The target is a phosphopantetheine-binding protein from Actinoalloteichus.

Target sequence: MNHDHDHLENTLRDVLVSTLELGVPRDTVPARGLLDTLGLDSVSCVRFLLAVEREFDIEIGDEDLTPQLVDDLAVLADYVRARTSTANTG

Starting nanobody, numbered sequentially along the chain: QVQLAESGGGLVQAGGSLRLSCAASGRIDGFLRMGWFRQAPGKERDFVAGIIILKGTTYYADSVKGRFTITRDNYKNTLYLQMDSLKPEDTAVYYCKGYTFQTSRREWVDVWGQGTLVTVSS

Predicted structure:
Amino acid sequence: MNHDHDHLENTLRDVLVSTLELGVPRDTVPARGLLDTLGLDSVSCVRFLLAVEREFDIEIGDEDLTPQLVDDLAVLADYVRARTSTANTG
Amino acid sequence: QVQLAESGGGLVQAGGSLRLSCAASGRIDGFLRMGWFRQAPGKERDFVAGIIILKGTTYYADSVKGRFTITRDNYKNTLYLQMDSLKPEDTAVYYCKGYTFQTSRREWVDVWGQGTLVTVSS
Repeated sequence: MNHDHDHLENTLRDVLVSTLELGVPRDTVPARGLLDTLGLDSVSCVRFLLAVEREFDIEIGDEDLTPQLVDDLAVLADYVRARTSTANTG
Repeated sequence: QVQLAESGGGLVQAGGSLRLSCAASGRIDGFLRMGWFRQAPGKERDFVAGIIILKGTTYYADSVKGRFTITRDNYKNTLYLQMDSLKPEDTAVYYCKGYTFQTSRREWVDVWGQGTLVTVSS
């Protein structure tokens, strides 16, 4: 497992917990099944993704929005990594 | 699921103004984006104006820039389209759209209103 990837997932956990004011330790946030485990609604999902955009200075295009992007931290981390190595040149 | 309902359409002379409203049955800040589209008879539905609800960033089709203004009111959960300097080519059914993640279905979806007819006579 890539250590940079584990760090990024934990940063995403911090963004999630802080942005949505969940009141739980980040280590209770699973890598997958976020929707069911945390009971997220549409407002929470939108706020989370926009907070990720702000945290990493990226734009998430509508063509890239998949169900997994809000439900799976590994998927989101991969997406952010791909964008932070190229997207900041624009 | 939040439902959208347009109002404010009607018949207006060229050069006139109309304000369209899109009332949501729930919170509009659950939409990543909202916008207005229009469909003239026999044509495809075309983008008119859009907004990123939480950021306030707005976008316009070239054909309406400077004439149309999109705004939102988060307290009333309503999206507006102010249409000024109307032309006969603006005649269309105008649709409100919201783009959101529907958690019960686990899908990113478009939510559309029923449409409101705008007729601009010369």

All structures and binding outcomes here are computed predictions, not measurements.

## Variant 1

Q: The binder's F101, in CDR3, packs against target L35, C45, P67 and V70, with a backbone hydrogen bond to S42. What happens if we swap F to Y at position 101?

A: Predicted binding decreases, so the starting design stays. No reliable pose emerges, but the added hydroxyl probably suits this nonpolar pocket poorly.

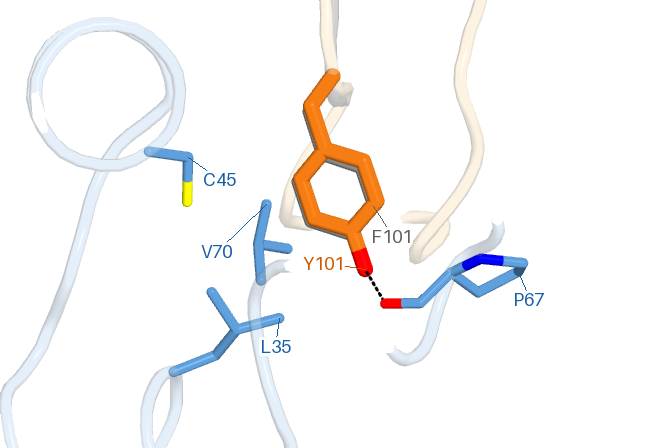
F to Y at position 101 beside target L35, C45, P67 and V70, with the old side chain gray, the new one orange and target residues blue. The close-ups each come from a single predicted structure, whose polar contacts are dashed; some don't hold up in repeat predictions, and the text doesn't count them.

## Variant 2

Q: Take F to A at position 31, R to H at 33, L to P at 54 and R to D at 106. Binder F31 grazes target V46, and L54 contacts R47 and L50. Binder R33 forms a salt bridge with target D62, as R106 does with D36 and D71. Keep, cut or indifferent?

A: Cut; predicted binding worsens sharply, with no dependable pose. Losing two arginines that face acidic residues is a plausible cause, though no swap is isolated.

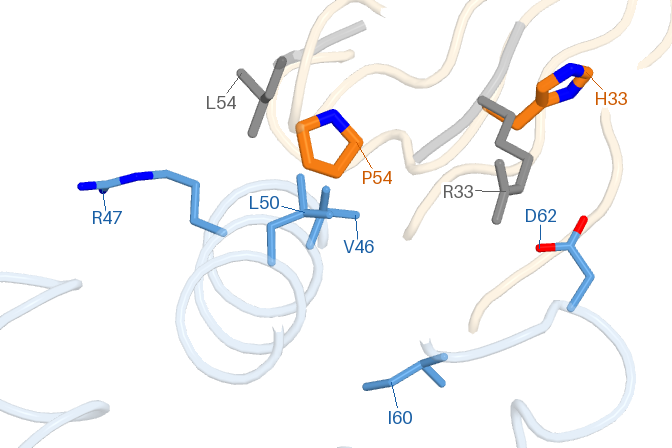
R to H at 33 and L to P at 54, overlaid on the earlier pose near target R47, L50 and D62.

## Variant 3

Q: Binder L54 rests on target R47 and L50, and F101 fills the pocket around L35. With L to I at position 54 and F to E at 101, does binding go down?

A: Yes, it is predicted to drop steeply. The model finds no convincing pose. Burying a charge in that pocket would be costly, though the isoleucine may contribute.

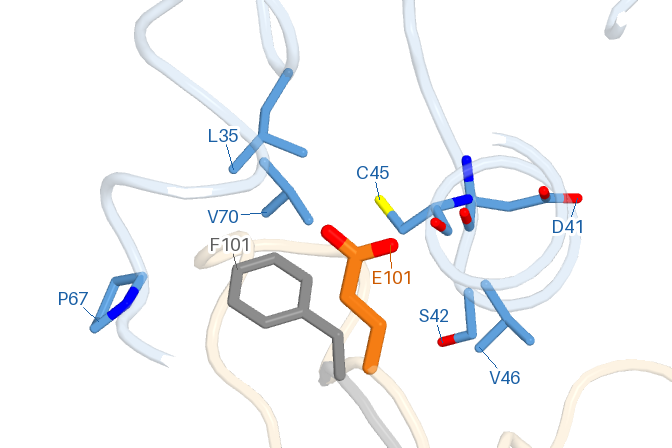
F to E at 101, overlaid on the earlier pose among target L35, C45, P67 and V70.

## Variant 4

Q: Binder Y99, in CDR3, lies against target D62 and L65. Does Y to I at position 99 leave binding intact?

A: Yes, and predicted binding improves, making this the best design so far. I99 touches only target D62, while binder L32 takes up L65 and binder I52 reaches L50. Binder R33 stops packing on D62 but keeps its salt bridge and gains a hydrogen bond to the target's I60 backbone. The smaller side chain may let its neighbors settle closer.

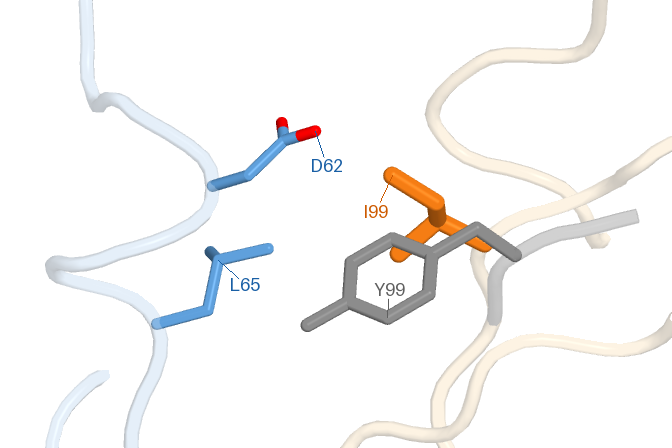
Y to I at 99 beside target D62 and L65.

## Variant 5

Q: Binder F101 occupies its nonpolar pocket, and T103 touches target D41. Could F to K at position 101 with T to S at 103 weaken the interaction?

A: Yes, the prediction is much weaker, and the pose is uncertain. Lysine probably replaces a buried ring poorly, but the serine's share is unknown.

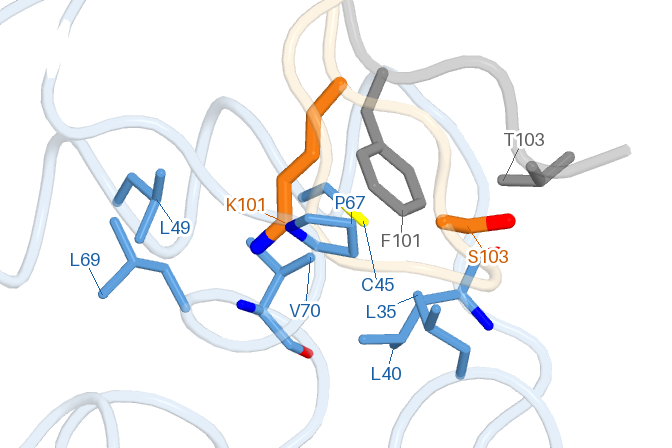
F to K at 101 and T to S at 103, overlaid on the earlier pose near target L35, C45, P67 and V70.

## Variant 6

Q: In CDR1, binder G30 skims target S42, V43 and V46, while L32 packs against V46, L50 and L65. With G to A at position 30 and L to F at 32, is binding less or more avid than in the best design so far?

A: More avid, by prediction, and both swaps carry forward. A30 makes the same light contacts, while F32 adds target I60. Binder R33 regains its packing on D62, and binder Y59 hydrogen-bonds to target E59. The ring may fill this hydrophobic patch better, though the alanine could also help.

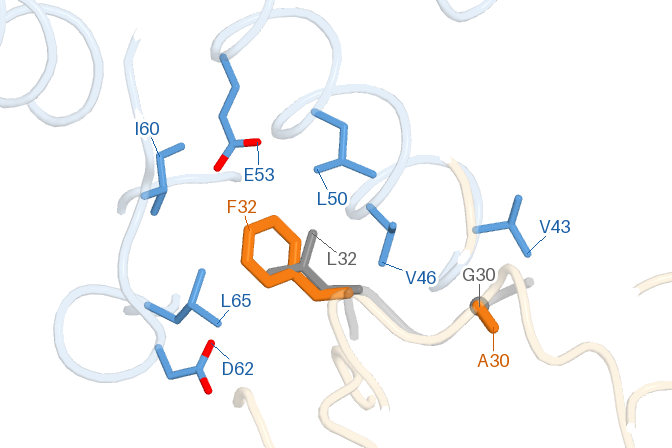
L to F at 32 and G to A at 30 near target V43, V46, L50, I60 and L65.

## Variant 7

Q: In CDR2, binder L54 contacts target R47 and L50, and K55 forms a salt bridge with E53. Binder I28 and Q102 make no lasting contact. What follows from I to L at position 28, L to E at 54, K to D at 55 and Q to D at 102?

A: Predicted binding increases, giving a new best design so far. Binder E54 keeps L50 and forms a salt bridge with the target's R54, while L28, D55 and D102 have no stable contacts. Binder F32 gains target L49, and W108 gains C45. The bridge to E53, binder R33's packing on D62 and binder Y59's hydrogen bond disappear. The new charge pair and extra packing may outweigh these losses, but no single swap can be credited.

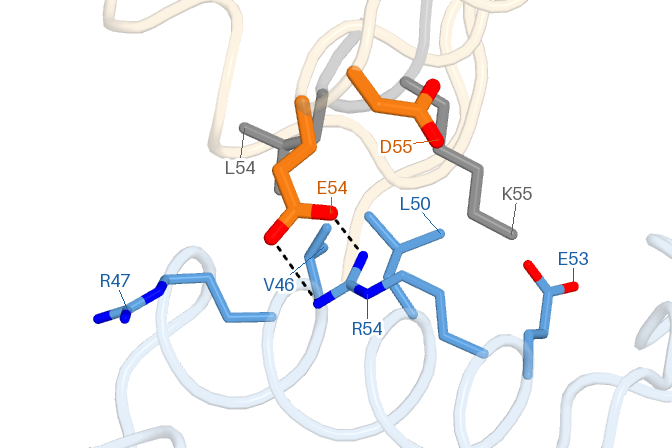
L to E at 54 and K to D at 55 near target R47, L50, E53 and R54.

## Variant 8

Q: Consider F to Q at position 31, F to L at 32, R to H at 33 and I to L at 52. Binder F31 brushes target V46, F32 covers the patch around L49 and L50, R33 holds I60 and D62, and I52 meets L50. What is the call?

A: Cut; predicted binding is far worse, and the binder sits differently. Q31 and L32 have no steady partners, H33 lands on target D36, and L52 on target G33. Losing the ring and salt bridge together may unseat the original pose.

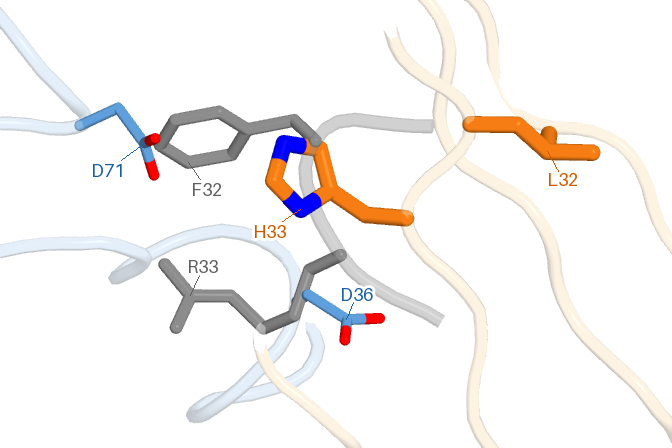
R to H at 33 and F to L at 32, with the old binder overlaid on the new pose near target D36 and D71.

## Variant 9

Q: Binder A30 lightly touches target S42, V43 and V46. W108, in CDR3, packs against target C45, V46, L49, L65 and T66 and hydrogen-bonds to the T66 backbone. Do A to H at position 30 and W to M at 108 lower binding?

A: Yes, predicted binding falls a long way. H30 keeps the light contacts, but M108 retains only L65 and T66, without the hydrogen bond. That points toward the lost tryptophan, without clearing the histidine.

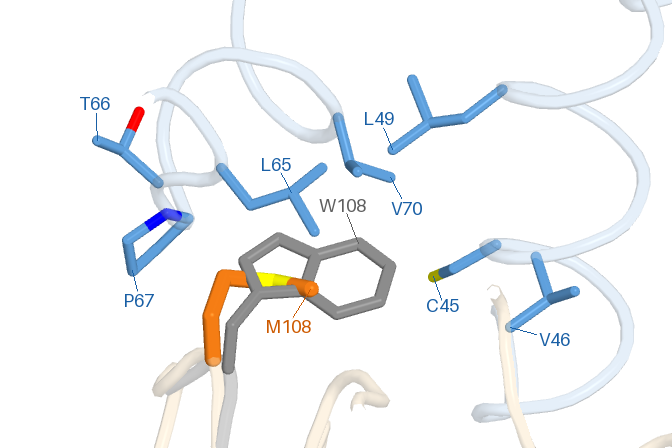
W to M at 108 among target C45, V46, L49, L65 and T66.

## Variant 10

Q: Binder D29 rests against target V43, and T103 against D41. Does binding survive D to I at position 29 and T to Y at 103?

A: No, it is predicted to be badly impaired. Tyrosine might crowd the target's D41 loop, but without a trustworthy pose the contacts offer no explanation.

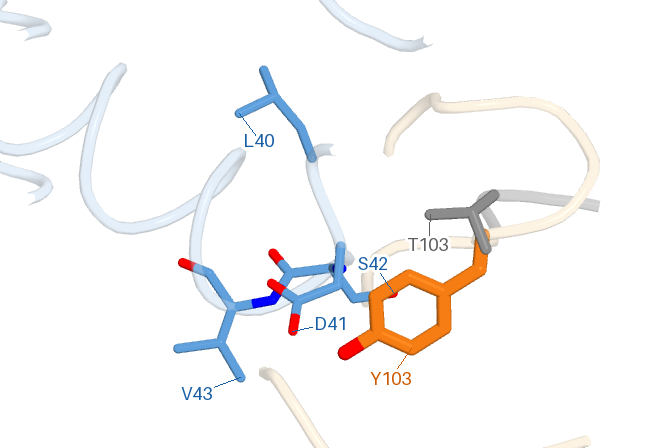
T to Y at 103, overlaid on the earlier pose near target L40, D41, S42 and V43.

## Variant 11

Q: Binder R27 touches target V43, R33 pairs with D62, E54 pairs with target R54, and W108 spans C45 to T66. Could R to W at position 27, R to K at 33, E to W at 54 and W to Y at 108 weaken the interaction?

A: Yes, it is expected to weaken greatly, and no clear pose forms. Removing one salt bridge, altering another and shrinking the ring at 108 could each contribute.

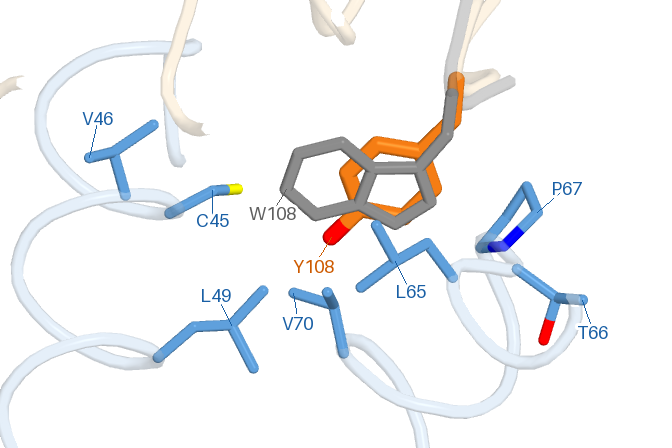
W to Y at 108 beside target C45, V46, L49, L65 and T66.

## Variant 12

Q: Binder D29 meets target V43, F31 grazes V46, and F101 and W108 both pack around C45. Is binding less or more avid with D to P at position 29, F to I at 31, F to H at 101 and W to Y at 108?

A: Far less avid, in the prediction, with the pose unresolved. Changing both CDR3 rings may spoil their packing, and proline could also distort CDR1.

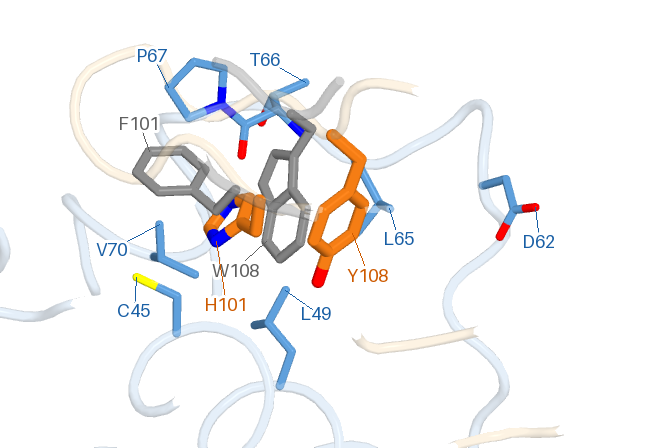
W to Y at 108 and F to H at 101, overlaid on the earlier pose near target C45, L49, L65, P67 and V70.

## Variant 13

Q: Binder W108 covers target C45, V46, L49, L65 and T66 and bonds to the T66 backbone. What does W to F at position 108 do alone?

A: Predicted binding decreases. F108 keeps L49, L65 and T66 and adds V70, but loses C45, V46 and the hydrogen bond. Tryptophan's broader ring and its NH donor both seem useful here.

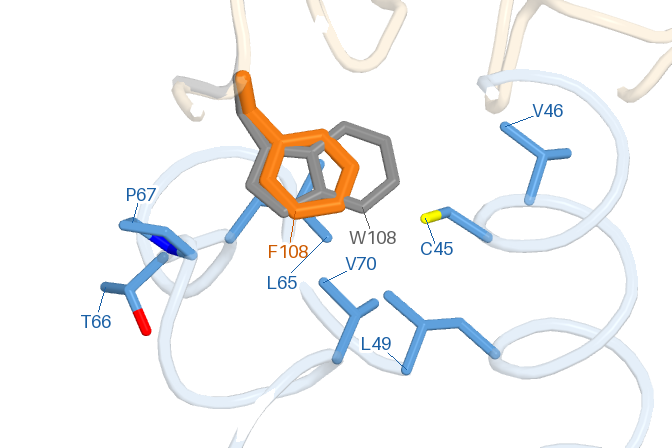
W to F at 108 among target C45, V46, L49, L65, T66 and V70.

## Variant 14

Q: Binder A30 skims target V43, R33 and E54 form salt bridges with target D62 and R54, and W108 bonds to T66. Keep or cut A to K at position 30, R to K at 33, E to R at 54 and W to L at 108?

A: Cut; modelled binding is much poorer, with no credible pose. Arginine at binder position 54 may repel the target's R54, and leucine lacks tryptophan's reach, but the effects cannot be separated.

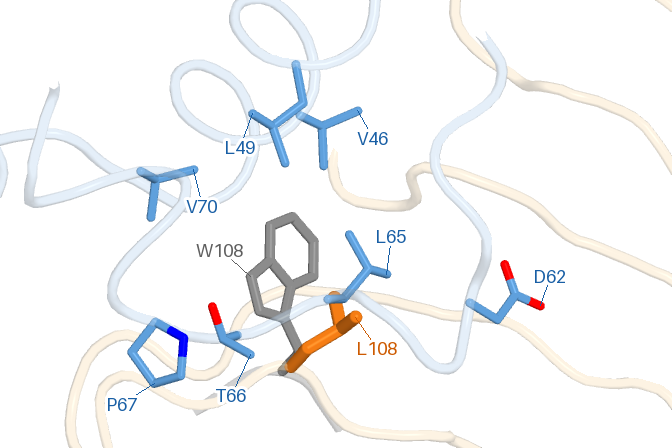
W to L at 108, overlaid on the earlier pose near target V46, L49, L65 and T66.

## Variant 15

Q: Binder A30 and K97 lightly touch target V43 and D62 respectively, I99 packs on D62, and F101 sits in its pocket. Does binding fall with A to T at position 30, K to M at 97, I to W at 99 and F to Y at 101?

A: Yes, the predicted drop is large, and no firm pose appears. Tyrosine at 101 is already unfavorable alone, and tryptophan may overfill position 99.

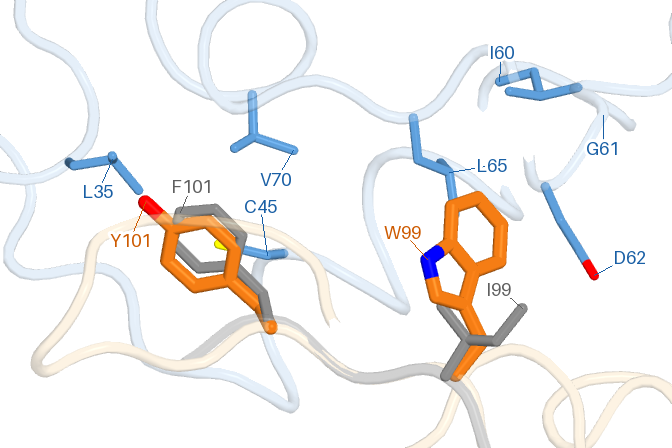
I to W at 99 and F to Y at 101, overlaid on the earlier pose near target L35, C45, D62, L65 and V70.

## Variant 16

Q: Binder D29 touches target V43, F32 and I52 share L50, and R33 holds I60 and D62. Do D to Y at position 29, F to L at 32, R to S at 33 and I to V at 52 leave binding intact?

A: No, predicted binding suffers heavily, and the model cannot place the binder reliably. Serine cannot form the salt bridge, and the smaller residues at 32 and 52 probably pack less well, though none is tested alone.

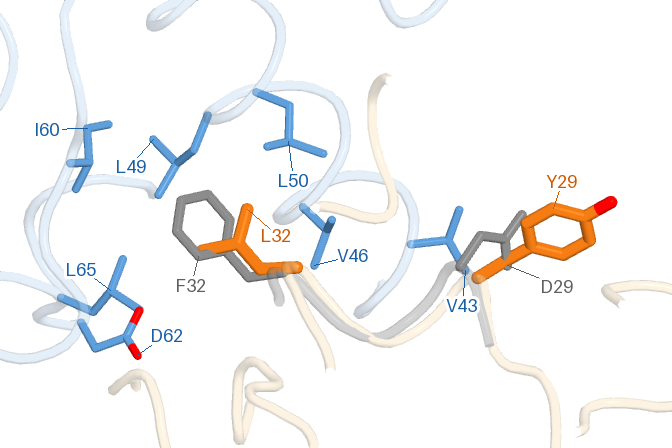
F to L at 32 and D to Y at 29, overlaid on the earlier pose near target V43, V46, L49, L50 and L65.

## What the predictions favor

The best design overall is variant 7, which also carries the swaps from variants 4 and 6. It is predicted to bind far better than the start, with a confidently modelled interface.

Final sequence: QVQLAESGGGLVQAGGSLRLSCAASGRLDAFFRMGWFRQAPGKERDFVAGIIIEDGTTYYADSVKGRFTITRDNYKNTLYLQMDSLKPEDTAVYYCKGITFDTSRREWVDVWGQGTLVTVSS

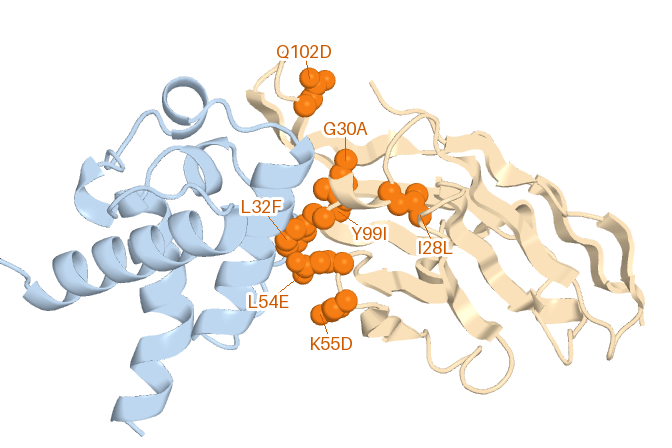
The final complex, with the target pale blue, the binder pale orange and side chains that differ from the start as orange spheres.

The predictions favor aromatic side chains on the target's hydrophobic surface. Binder F101 fills the pocket of L35, C45, P67 and V70, while W108 covers C45, V46, L49 and L65 and bonds to the T66 backbone. Single swaps support both, and isoleucine over tyrosine at 99. Binder F32, helped by I52, covers the patch around target L50, though its benefit is never isolated.

Around this core, the favored design matches charges: binder R33 with target D62, binder R106 with target D36, and binder E54 with target R54. Binder R27 and D29 rest on target V43, and T103 on D41. Evidence for these positions comes only from combined swaps.

The predictions argue against polar or charged replacements at 101 and smaller side chains at 108, and more tentatively against bulk at 99 or giving up the arginine at 33.